# Tuning an antibody Fv against the heme-degrading monooxygenase HmoA

The surface that this antibody Fv covered on HmoA, a heme-degrading monooxygenase from Streptosporangiales, was made of helices and adjoining loops. It mixed acidic side chains and arginines with small nonpolar patches. Nothing here was measured in an experiment: all structures and binding effects were computational predictions.

Target sequence: MIARVWRATAAHPGQYRRVFEEEVLHDLQEVPGFRGAYLLADGPELVTLTLFDSMAAVRRFAGDGYEHEHVTPAARATLLRSDPAVRHYEVLAQADGPGG

Starting Fv: VH: EVQLVQSGAEVKKPGASVKVSCKASGRLYLTDVSHWVRQAPGQGLEWIGGIILYSGETIYRRKFQGRVTMTADTSTSTVYMELSSLRSEDTAVYYCARVKFNLLHYWGQGTLVTVSS VL: DVQVTQSPSSLSASVGDRVTITCRSSQSYLDSDGPTGLSWYLHKPGKAPQLLIYEASLRASGVPDRFSGSGSGTDFTLTISSLQPEDFATYYCMQKKRRQQTFGQGTKVEIK

Modelled complex:
């Protein structure tokens, strides 16, 4: 399992959240090997954490330029800045929390 | 949804140049590659090359190196392919295509370029 | 340079027939693009090409179950299990080798 991590800064994180939910999540749901996504915030600082079965699944989503950020003009308009480089990590361990 | 709309048909004389445009609407990823493919009458599909939108980096098939130039205007979501020193065998329908998820999923309607004296 | 050869160049078939088209690449270079950069396209006169199969065997969204792909290395096959009236077209395989793309010469499927 691969974790794809991207970082950005937004003055109004809710504006980016709307674009993420309407565009990015929709596309991700159609990708074979997509496993889950999180949009994280600490004030204006954003992190997307996207989980895939493999690097092949990452490439299905992000294409040949998978190590570069994947930002539309609509998303760019909501951001102050972003990391042009995307990091990929092998998930070495995971656990689900206890059910409620 | 991405829709690709190409410029209209063109008639050119041998030795001239042609510049075909392809305007995208909808969601556009700057990391994507925009491709050009053609089909001459009675022939198969032929990849010409591509351009990476965020950097302007181009990759051309060797056959077209030196005669083709691809450019992008990200402010208008438009990609251009210019083919110079036209010959009669360059008569073809020219397609632009865009990658969705590493696939040539979106295609323009095609532009007929006719090269005749 | 990768060369891609399809077989046959054309065939005649009836509605309901099983059709098999093969694609052979001159090279099986493995690179950072992944294990298989082989895709299949359908093309009708006056229409844009349509993606059918990617990564040798995965159907693109909206492609009917009668289309299937198989193969690895240098040899690949597209199969149409029961030919329909809308399937009469020219079919192309395309090999992607890191940033370069090569179409086969095409296979025209005609009504018998």
């Amino acid at each position: 399992m691969i974790a794809r991590v991207w970082r950005a800064t937004a003055a109004h994180p809710g504006q980016y959240r709307r674009v993420f939910e309407e565009e990015v999540l929709h596309d991700l749901q159609e990708v074979p090997g997509f496993r889950g996504a999180y949009l994280l915030a600490d004030g204006p600082e954003l992190v997307t954490l996207t989980l895939f079965d493999s690097m092949a699944a990452v490439r299905r989503f992000a294409g040949d330029g998978y190590e570069h950020e994947h930002v539309t003009p609509a998303a760019r308009a909501t951001l102050l800045r972003s990391d042009p480089a995307v990091r990929h990590y092998e998930v070495l361990a995971q656990a689900d929390g206890p059910g409620g | 949804e991405v829709q690709l709309v190409q410029s209209g048909a063109e008639v050119k004389k041998p030795g001239a140049s042609v510049k075909v445009s392809c305007k995208a609407s909808g969601r556009l990823y700057l990391t994507d590659v925009s491709h050009w493919v053609r089909q001459a009458p009675g022939q198969g599909l032929e990849w010409i090359g591509g351009i990476i939108l965020y950097s302007g980096e181009t990759i051309y098939r060797r056959k077209f190196q030196g005669r083709v130039t691809m450019t992008a205007d990200t402010s208008t979501s438009t990609v251009y392919m210019e083919l110079s020193s036209l010959r009669s065998e360059d008569t073809a329908v020219y397609y632009c295509a865009r990658v969705k998820f590493n696939l040539l999923h979106y295609w323009g309607q095609g532009t007929l370029v006719t090269v005749s004296s | 340079d990768v060369q891609v050869t399809q077989s046959p160049s054309s065939l005649s078939a009836s509605v309901g027939d099983r059709v098999t088209i093969t694609c052979r690449s001159s090279q099986s270079y493995l690179d950072s693009d992944g294990p298989t950069g082989l895709s299949w396209y359908l093309h009708k006169p006056g229409k844009a090409p349509q993606l059918l199969i990617y990564e040798a065997s995965l159907r693109a969204s909206g492609v009917p179950d009668r289309f299937s792909g198989s193969g690895s290395g240098t040899d690949f096959t597209l199969t149409i299990s029961s030919l329909q009236p809308e399937d009469f077209a020219t079919y192309y395989c395309m090999q992607k080798k890191r940033r370069q793309q090569t179409f086969g010469q095409g296979t025209k499927v005609e009504i018998k």

HC and LC mark the antibody's heavy and light chains, and residues without a chain label belong to the target. Numbering runs sequentially along each chain and follows no antibody scheme.

In the starting model, HC R27 lay against E23 and formed a salt bridge with D27. Other salt bridges joined HC K100 to E30, LC D33 to R59, LC E55 to R60 and LC K96 to D64. HC F101 rested on V31 and R60, and HC N102 on G63. Each variant was made from, and compared with, the best design so far, called the parent sequence.

## HC R27Y

In CDR-H1, HC R27 touched E23 and paired with D27. Once tyrosine replaced it, the Fv was predicted to grip HmoA about as tightly as the parent sequence, which was retained. The ring kept the E23 contact but gave up the salt bridge. New contacts elsewhere, including a backbone hydrogen bond between HC L30 and V71, may have compensated.

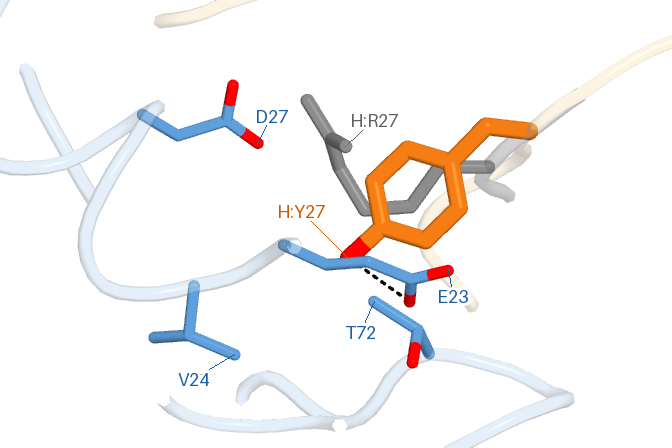
HC R27Y near E23, V24, D27 and T72, with the old side chain gray, the new one orange and target residues blue. In every panel, a dashed line is a polar contact in that particular model; the discussion ignores those that don't recur across predictions.

## HC F101E

The ring of HC F101, in CDR-H3, lay against V31 and R60. In the prediction, glutamate here seemed to hurt binding, so phenylalanine stayed. The variant could not be placed reliably on the target, which left lost nonpolar packing as only a plausible explanation.

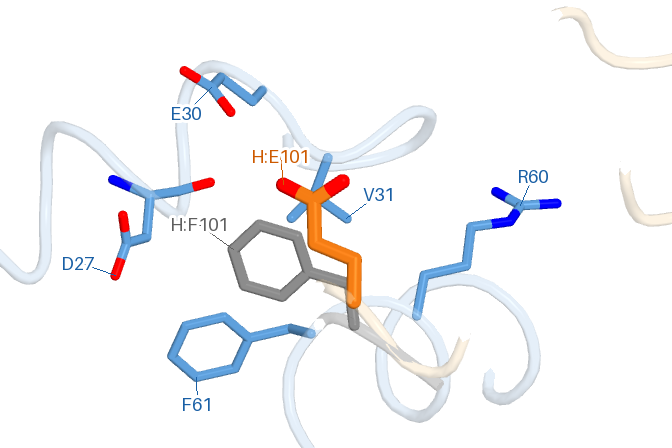
HC F101E with target residues D27, E30, V31, R60 and F61.

## HC L28F

HC L28, in CDR-H1, only grazed T72 and P73. Against the parent sequence, phenylalanine likely won on predicted binding, and it was carried forward. The ring settled on P73, HC Y29 met V71, and HC L30 gained both contact with P73 and a backbone hydrogen bond to V71. Aromatic rings stack well on proline, and this pairing may have seated the whole loop.

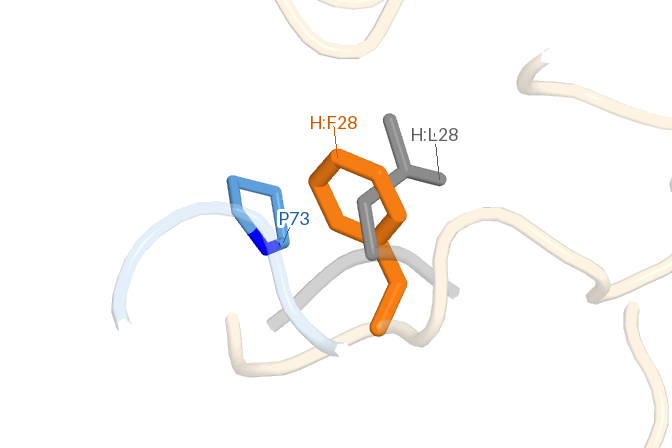
HC L28F beside target residue P73.

## HC F28Y

This substitution added a hydroxyl to HC F28, the ring resting on P73. With it, the modelled grip was about as tight as that of the parent sequence, and phenylalanine remained. Tyrosine also covered P73, while LC D33 gained a salt bridge with R59. The ring, rather than the hydroxyl, appeared to be what counted.

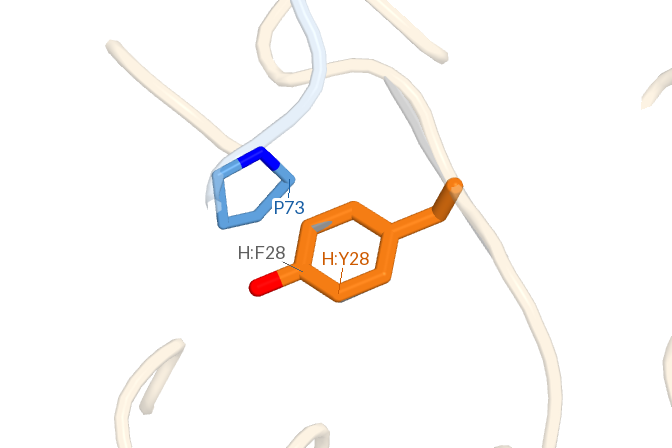
HC F28Y beside target residue P73.

## HC L103I

HC L103, in CDR-H3, had no lasting contact with the target. Isoleucine seemed to help computed binding and joined the parent sequence. It made no consistent contact either, although the salt bridge between LC D33 and R59 appeared. Its branching near the backbone might have adjusted the loop, but the contacts did not clearly explain the gain.

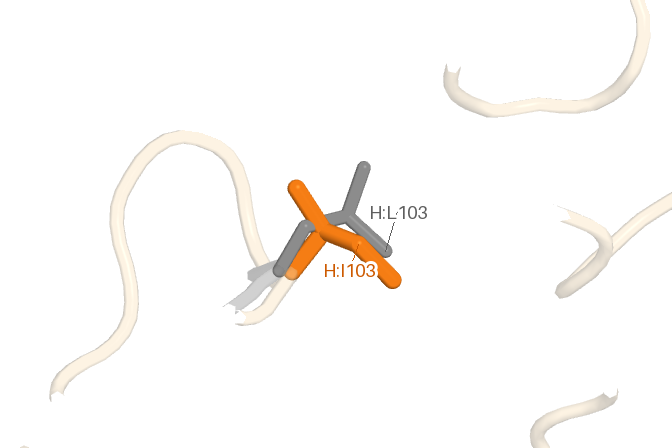
HC L103I, with no target residue near enough to show.

## HC T31D

HC T31, in CDR-H1, leaned on H68 and hydrogen-bonded to H70. Compared with the parent sequence, aspartate was the predicted winner and was kept. It held the hydrogen bond and now also lay against H70, while LC D33 lost its salt bridge to R59. A carboxylate is a good acceptor for a histidine NH, which may account for the improvement.

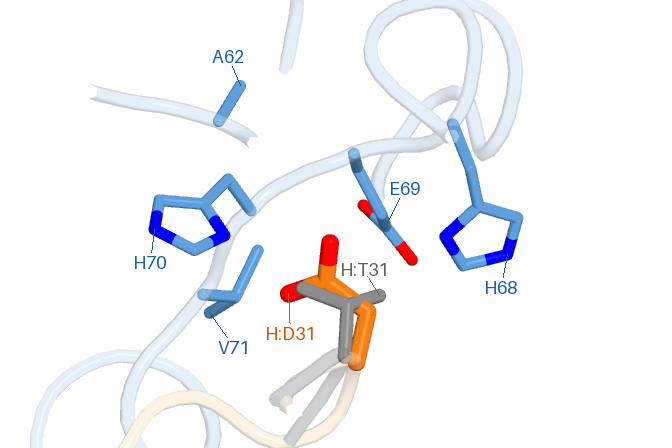
HC T31D with target residues A62, H68, E69, H70 and V71.

## HC Y29N

HC Y29, in CDR-H1, hydrogen-bonded to D27 and nestled among D27, H70, V71 and T72. Once it became asparagine, the Fv was expected to hold on far more loosely than the parent sequence, and the variant was dropped. Asparagine scarcely reached D27, and HC L30 lost contact with R76. The short amide probably could not span the space that tyrosine had filled.

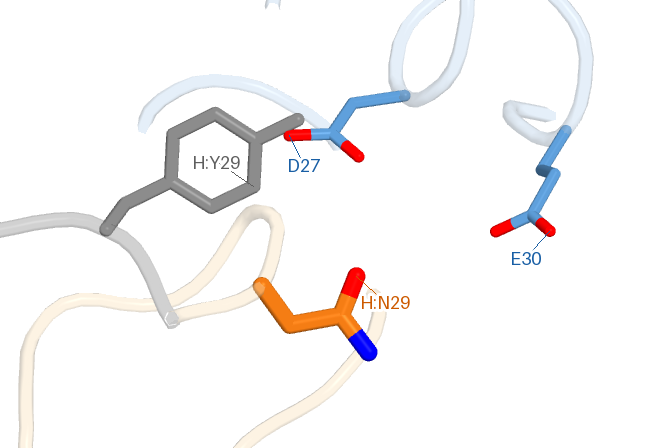
HC Y29N near D27 and E30, with the parent overlaid on the variant's pose.

## HC N102I

HC N102, in CDR-H3, touched G63 and hydrogen-bonded to both the backbone and side chain of D64. Isoleucine appeared to weaken modelled binding and was not kept. It leaned on R59 instead, and HC Y54, in CDR-H2, lost its hydrogen bond to H68. The likely cost was that a hydrocarbon side chain could not replace the bonds to D64.

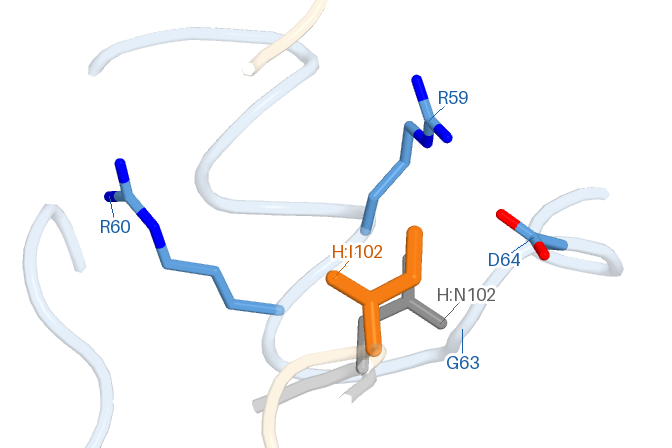
HC N102I with target residues R59, R60, G63 and D64.

## HC Y29F

This substitution removed only the hydroxyl of HC Y29, which bonded to D27. Against the parent sequence, it likely lost on predicted binding, so tyrosine stayed. Phenylalanine still touched D27, H70, V71 and T72 and added F61, but the hydrogen bond was gone. Together with the larger loss for asparagine, this suggested that ring and hydroxyl both contributed.

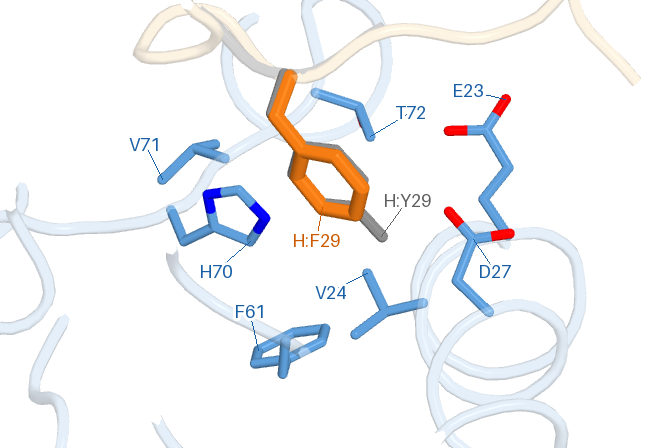
HC Y29F among target residues including D27, F61, H70, V71 and T72.

## HC F28L

Here HC F28, resting on P73, reverted to the starting leucine. After that change, the predicted grip was far looser than that of the parent sequence, which stood. Leucine merely brushed D27. HC R27 lost its D27 salt bridge and T72 contact, and HC Y29 lost its bond to D27, suggesting that the ring had also positioned its neighbors.

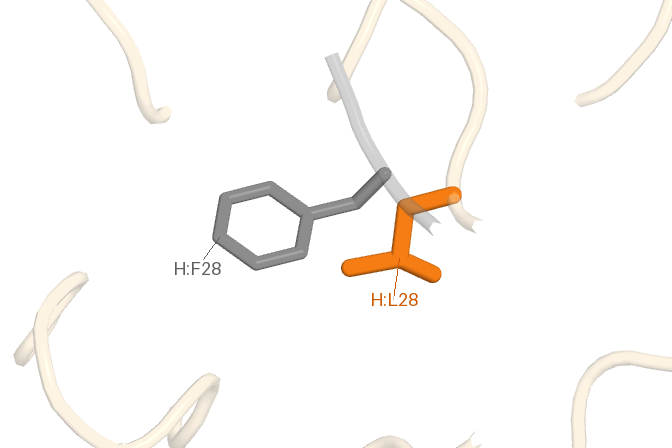
HC F28L, with the parent overlaid on the variant's pose and no target residue close enough to draw.

## LC D33E

In CDR-L1, LC D33 hydrogen-bonded to R59 through its own backbone. Glutamate seemed binding-neutral in the prediction and was not adopted. The backbone bond survived, and the longer side chain formed a salt bridge with R59. Ion pairs often gain little after paying to shed water, which may have been the case here.

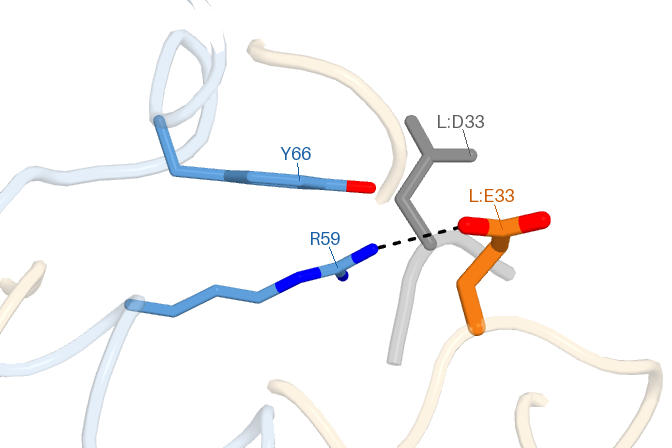
LC D33E with target residues R59 and Y66.

## HC F28D

Aspartate replaced the HC F28 ring that covered P73. Set against the parent sequence, it lost heavily on computed binding and was discarded. The carboxylate sat near the acidic D27 and E30, and HC R27 and HC Y29 lost the same contacts as with leucine. Repulsion may have contributed, although the leucine result showed that a large loss did not require a charge.

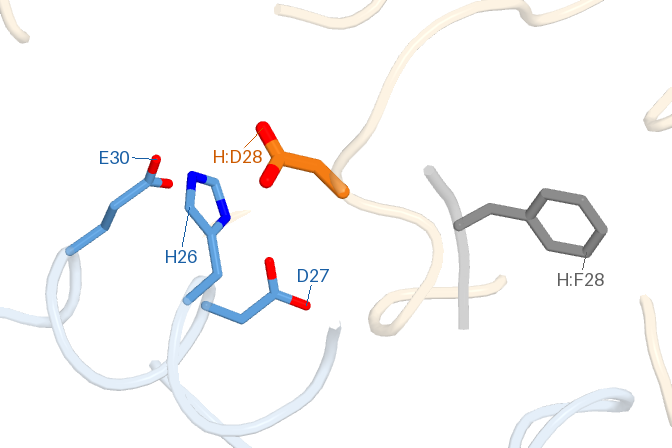
HC F28D near H26, D27 and E30, with the parent overlaid on the variant's pose.

## HC F28T

This variant exchanged HC F28, the partner of P73, for a small, branched threonine. The Fv was then predicted to grip more loosely than the parent sequence, so the ring stayed. Threonine hardly touched D27, and the binder shifted. HC R27 left T72 and reached E22 and H26, while HC Y29 bonded to E30 instead of D27. These replacement contacts may have cushioned the loss of the ring.

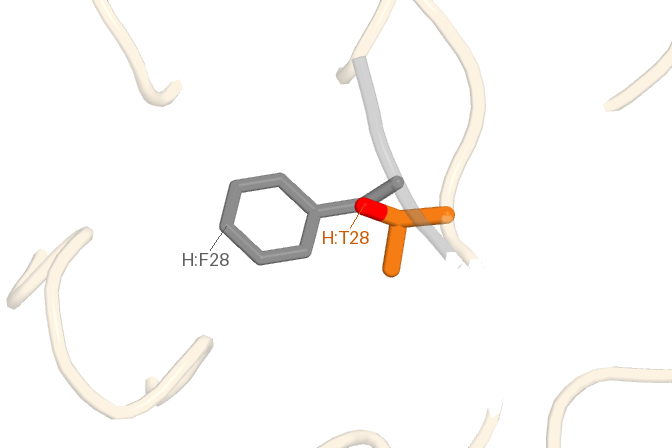
HC F28T, with the parent overlaid on the variant's pose and no target residue within drawing range.

## HC D31K

HC D31 lay against H70 and hydrogen-bonded to it. Reversing its charge with lysine seemed to hurt predicted binding badly, and aspartate was retained. Lysine touched F61, A62 and H70 without making the hydrogen bond. Although LC D33 regained its R59 salt bridge, HC R27, HC F28 and HC Y29 came away from T72, P73 and H70, respectively. The long cation probably unseated CDR-H1.

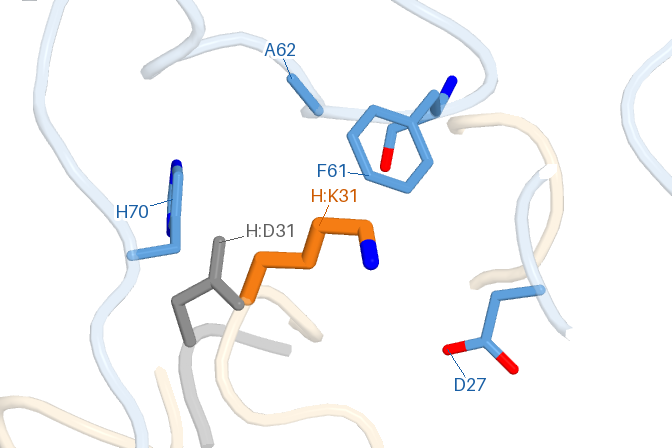
HC D31K near D27, F61, A62 and H70, with the parent overlaid on the variant's pose.

## HC N102K

Lysine took the place of HC N102, which touched G63 and hydrogen-bonded to D64. Relative to the parent sequence, it was predicted to lose by a wide margin and was set aside. It contacted R59 and G63 and formed a salt bridge with D64, but the amide's hydrogen bonds vanished and HC Y54 parted from H68. Complementary charge apparently could not make up for a compact polar fit.

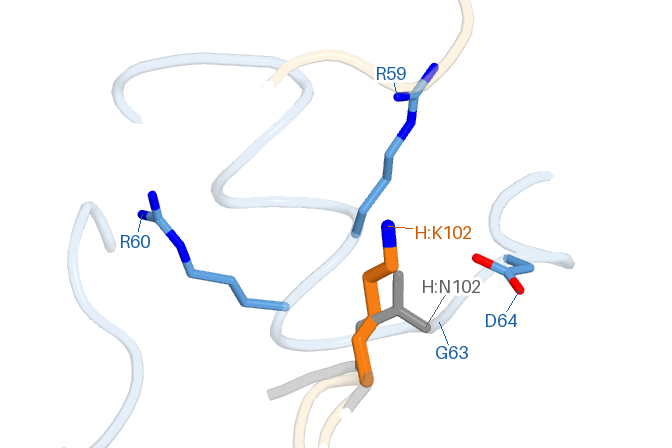
HC N102K with target residues R59, R60, G63 and D64.

## HC F28Q

Glutamine put a flexible amide where HC F28 met P73. With this substitution, the expected grip was looser than that of the parent sequence, which was retained. Glutamine only skimmed D27, and the binder moved. HC R27 traded E23 and T72 for H26, HC Y29 switched its bond from D27 to E30, and the HC L30 backbone bonded to D27. As with threonine, the rearrangement seemed to compensate only partly.

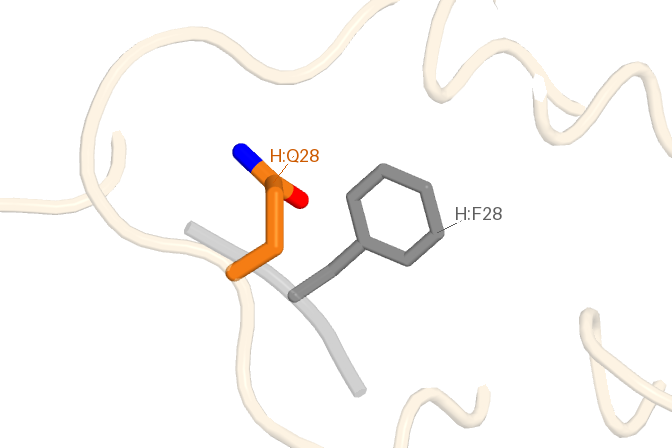
HC F28Q, with the parent overlaid on the variant's pose and no target residue near enough to show.

## LC E55W

LC E55, in CDR-L2, formed a salt bridge with R60. Tryptophan appeared to reduce computed binding and was not carried forward. It lay on P32 and R60, while LC L58 reached P32 and HC F101 reached D27. However, the salt bridge disappeared, HC R27 left T72, and HC Y54 left H68. The added packing probably did not repay those losses.

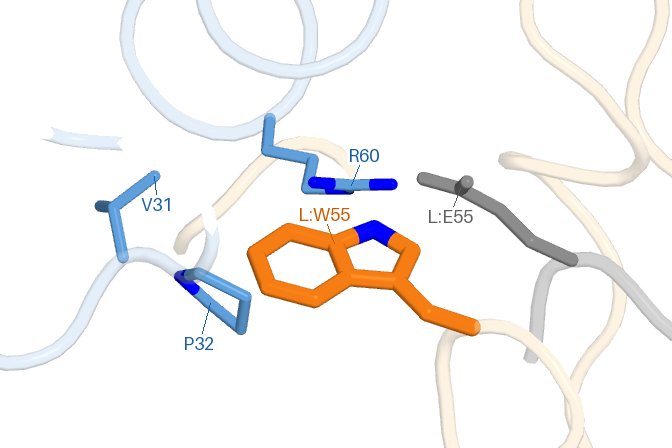
LC E55W with target residues V31, P32 and R60.

## The resulting design

The best design carried HC L28F + HC T31D + HC L103I. It was predicted to bind far better than the starting Fv, and its interface was modelled with confidence.

Final Fv: VH: EVQLVQSGAEVKKPGASVKVSCKASGRFYLDDVSHWVRQAPGQGLEWIGGIILYSGETIYRRKFQGRVTMTADTSTSTVYMELSSLRSEDTAVYYCARVKFNILHYWGQGTLVTVSS VL: DVQVTQSPSSLSASVGDRVTITCRSSQSYLDSDGPTGLSWYLHKPGKAPQLLIYEASLRASGVPDRFSGSGSGTDFTLTISSLQPEDFATYYCMQKKRRQQTFGQGTKVEIK

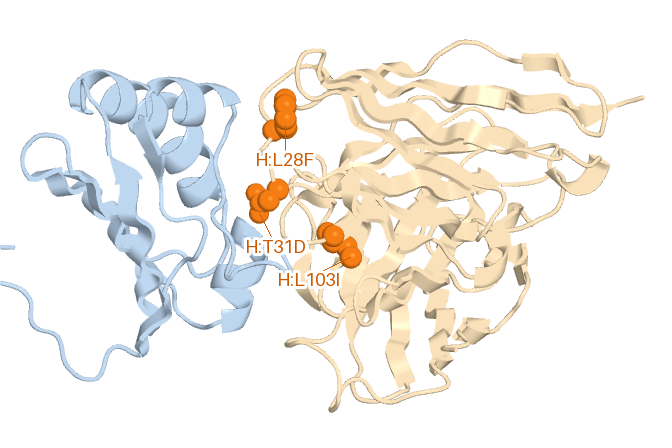
The final complex, with HmoA pale blue, the Fv pale orange and the side chains that differ from the start as orange spheres.

## What HmoA wants from a binder

The predictions favored a CDR-H1 seated against D27 and the stretch from H70 to P73. HC position 28 needed an aromatic ring on P73: phenylalanine and tyrosine both served, whereas leucine, aspartate, threonine and glutamine did not. Tyrosine suited HC position 29, supplying both packing and a bond to D27. At HC position 31, facing H70, aspartate was preferred to threonine and strongly preferred to lysine.

Around R60 and D64, the models favored phenylalanine at HC position 101, the small hydrogen-bonding amide of HC N102, and an acidic partner for R60 at LC position 55. Isoleucine was preferred at HC position 103, for reasons the contacts left unclear. HC position 27 tolerated tyrosine, and LC position 33 tolerated glutamate.

The predictions argued against removing the interface rings at HC positions 28, 29 and 101, and against replacing well-placed polar groups with lysine or hydrophobic bulk. An added salt bridge or extra packing did not improve predicted binding when it came at the expense of those contacts.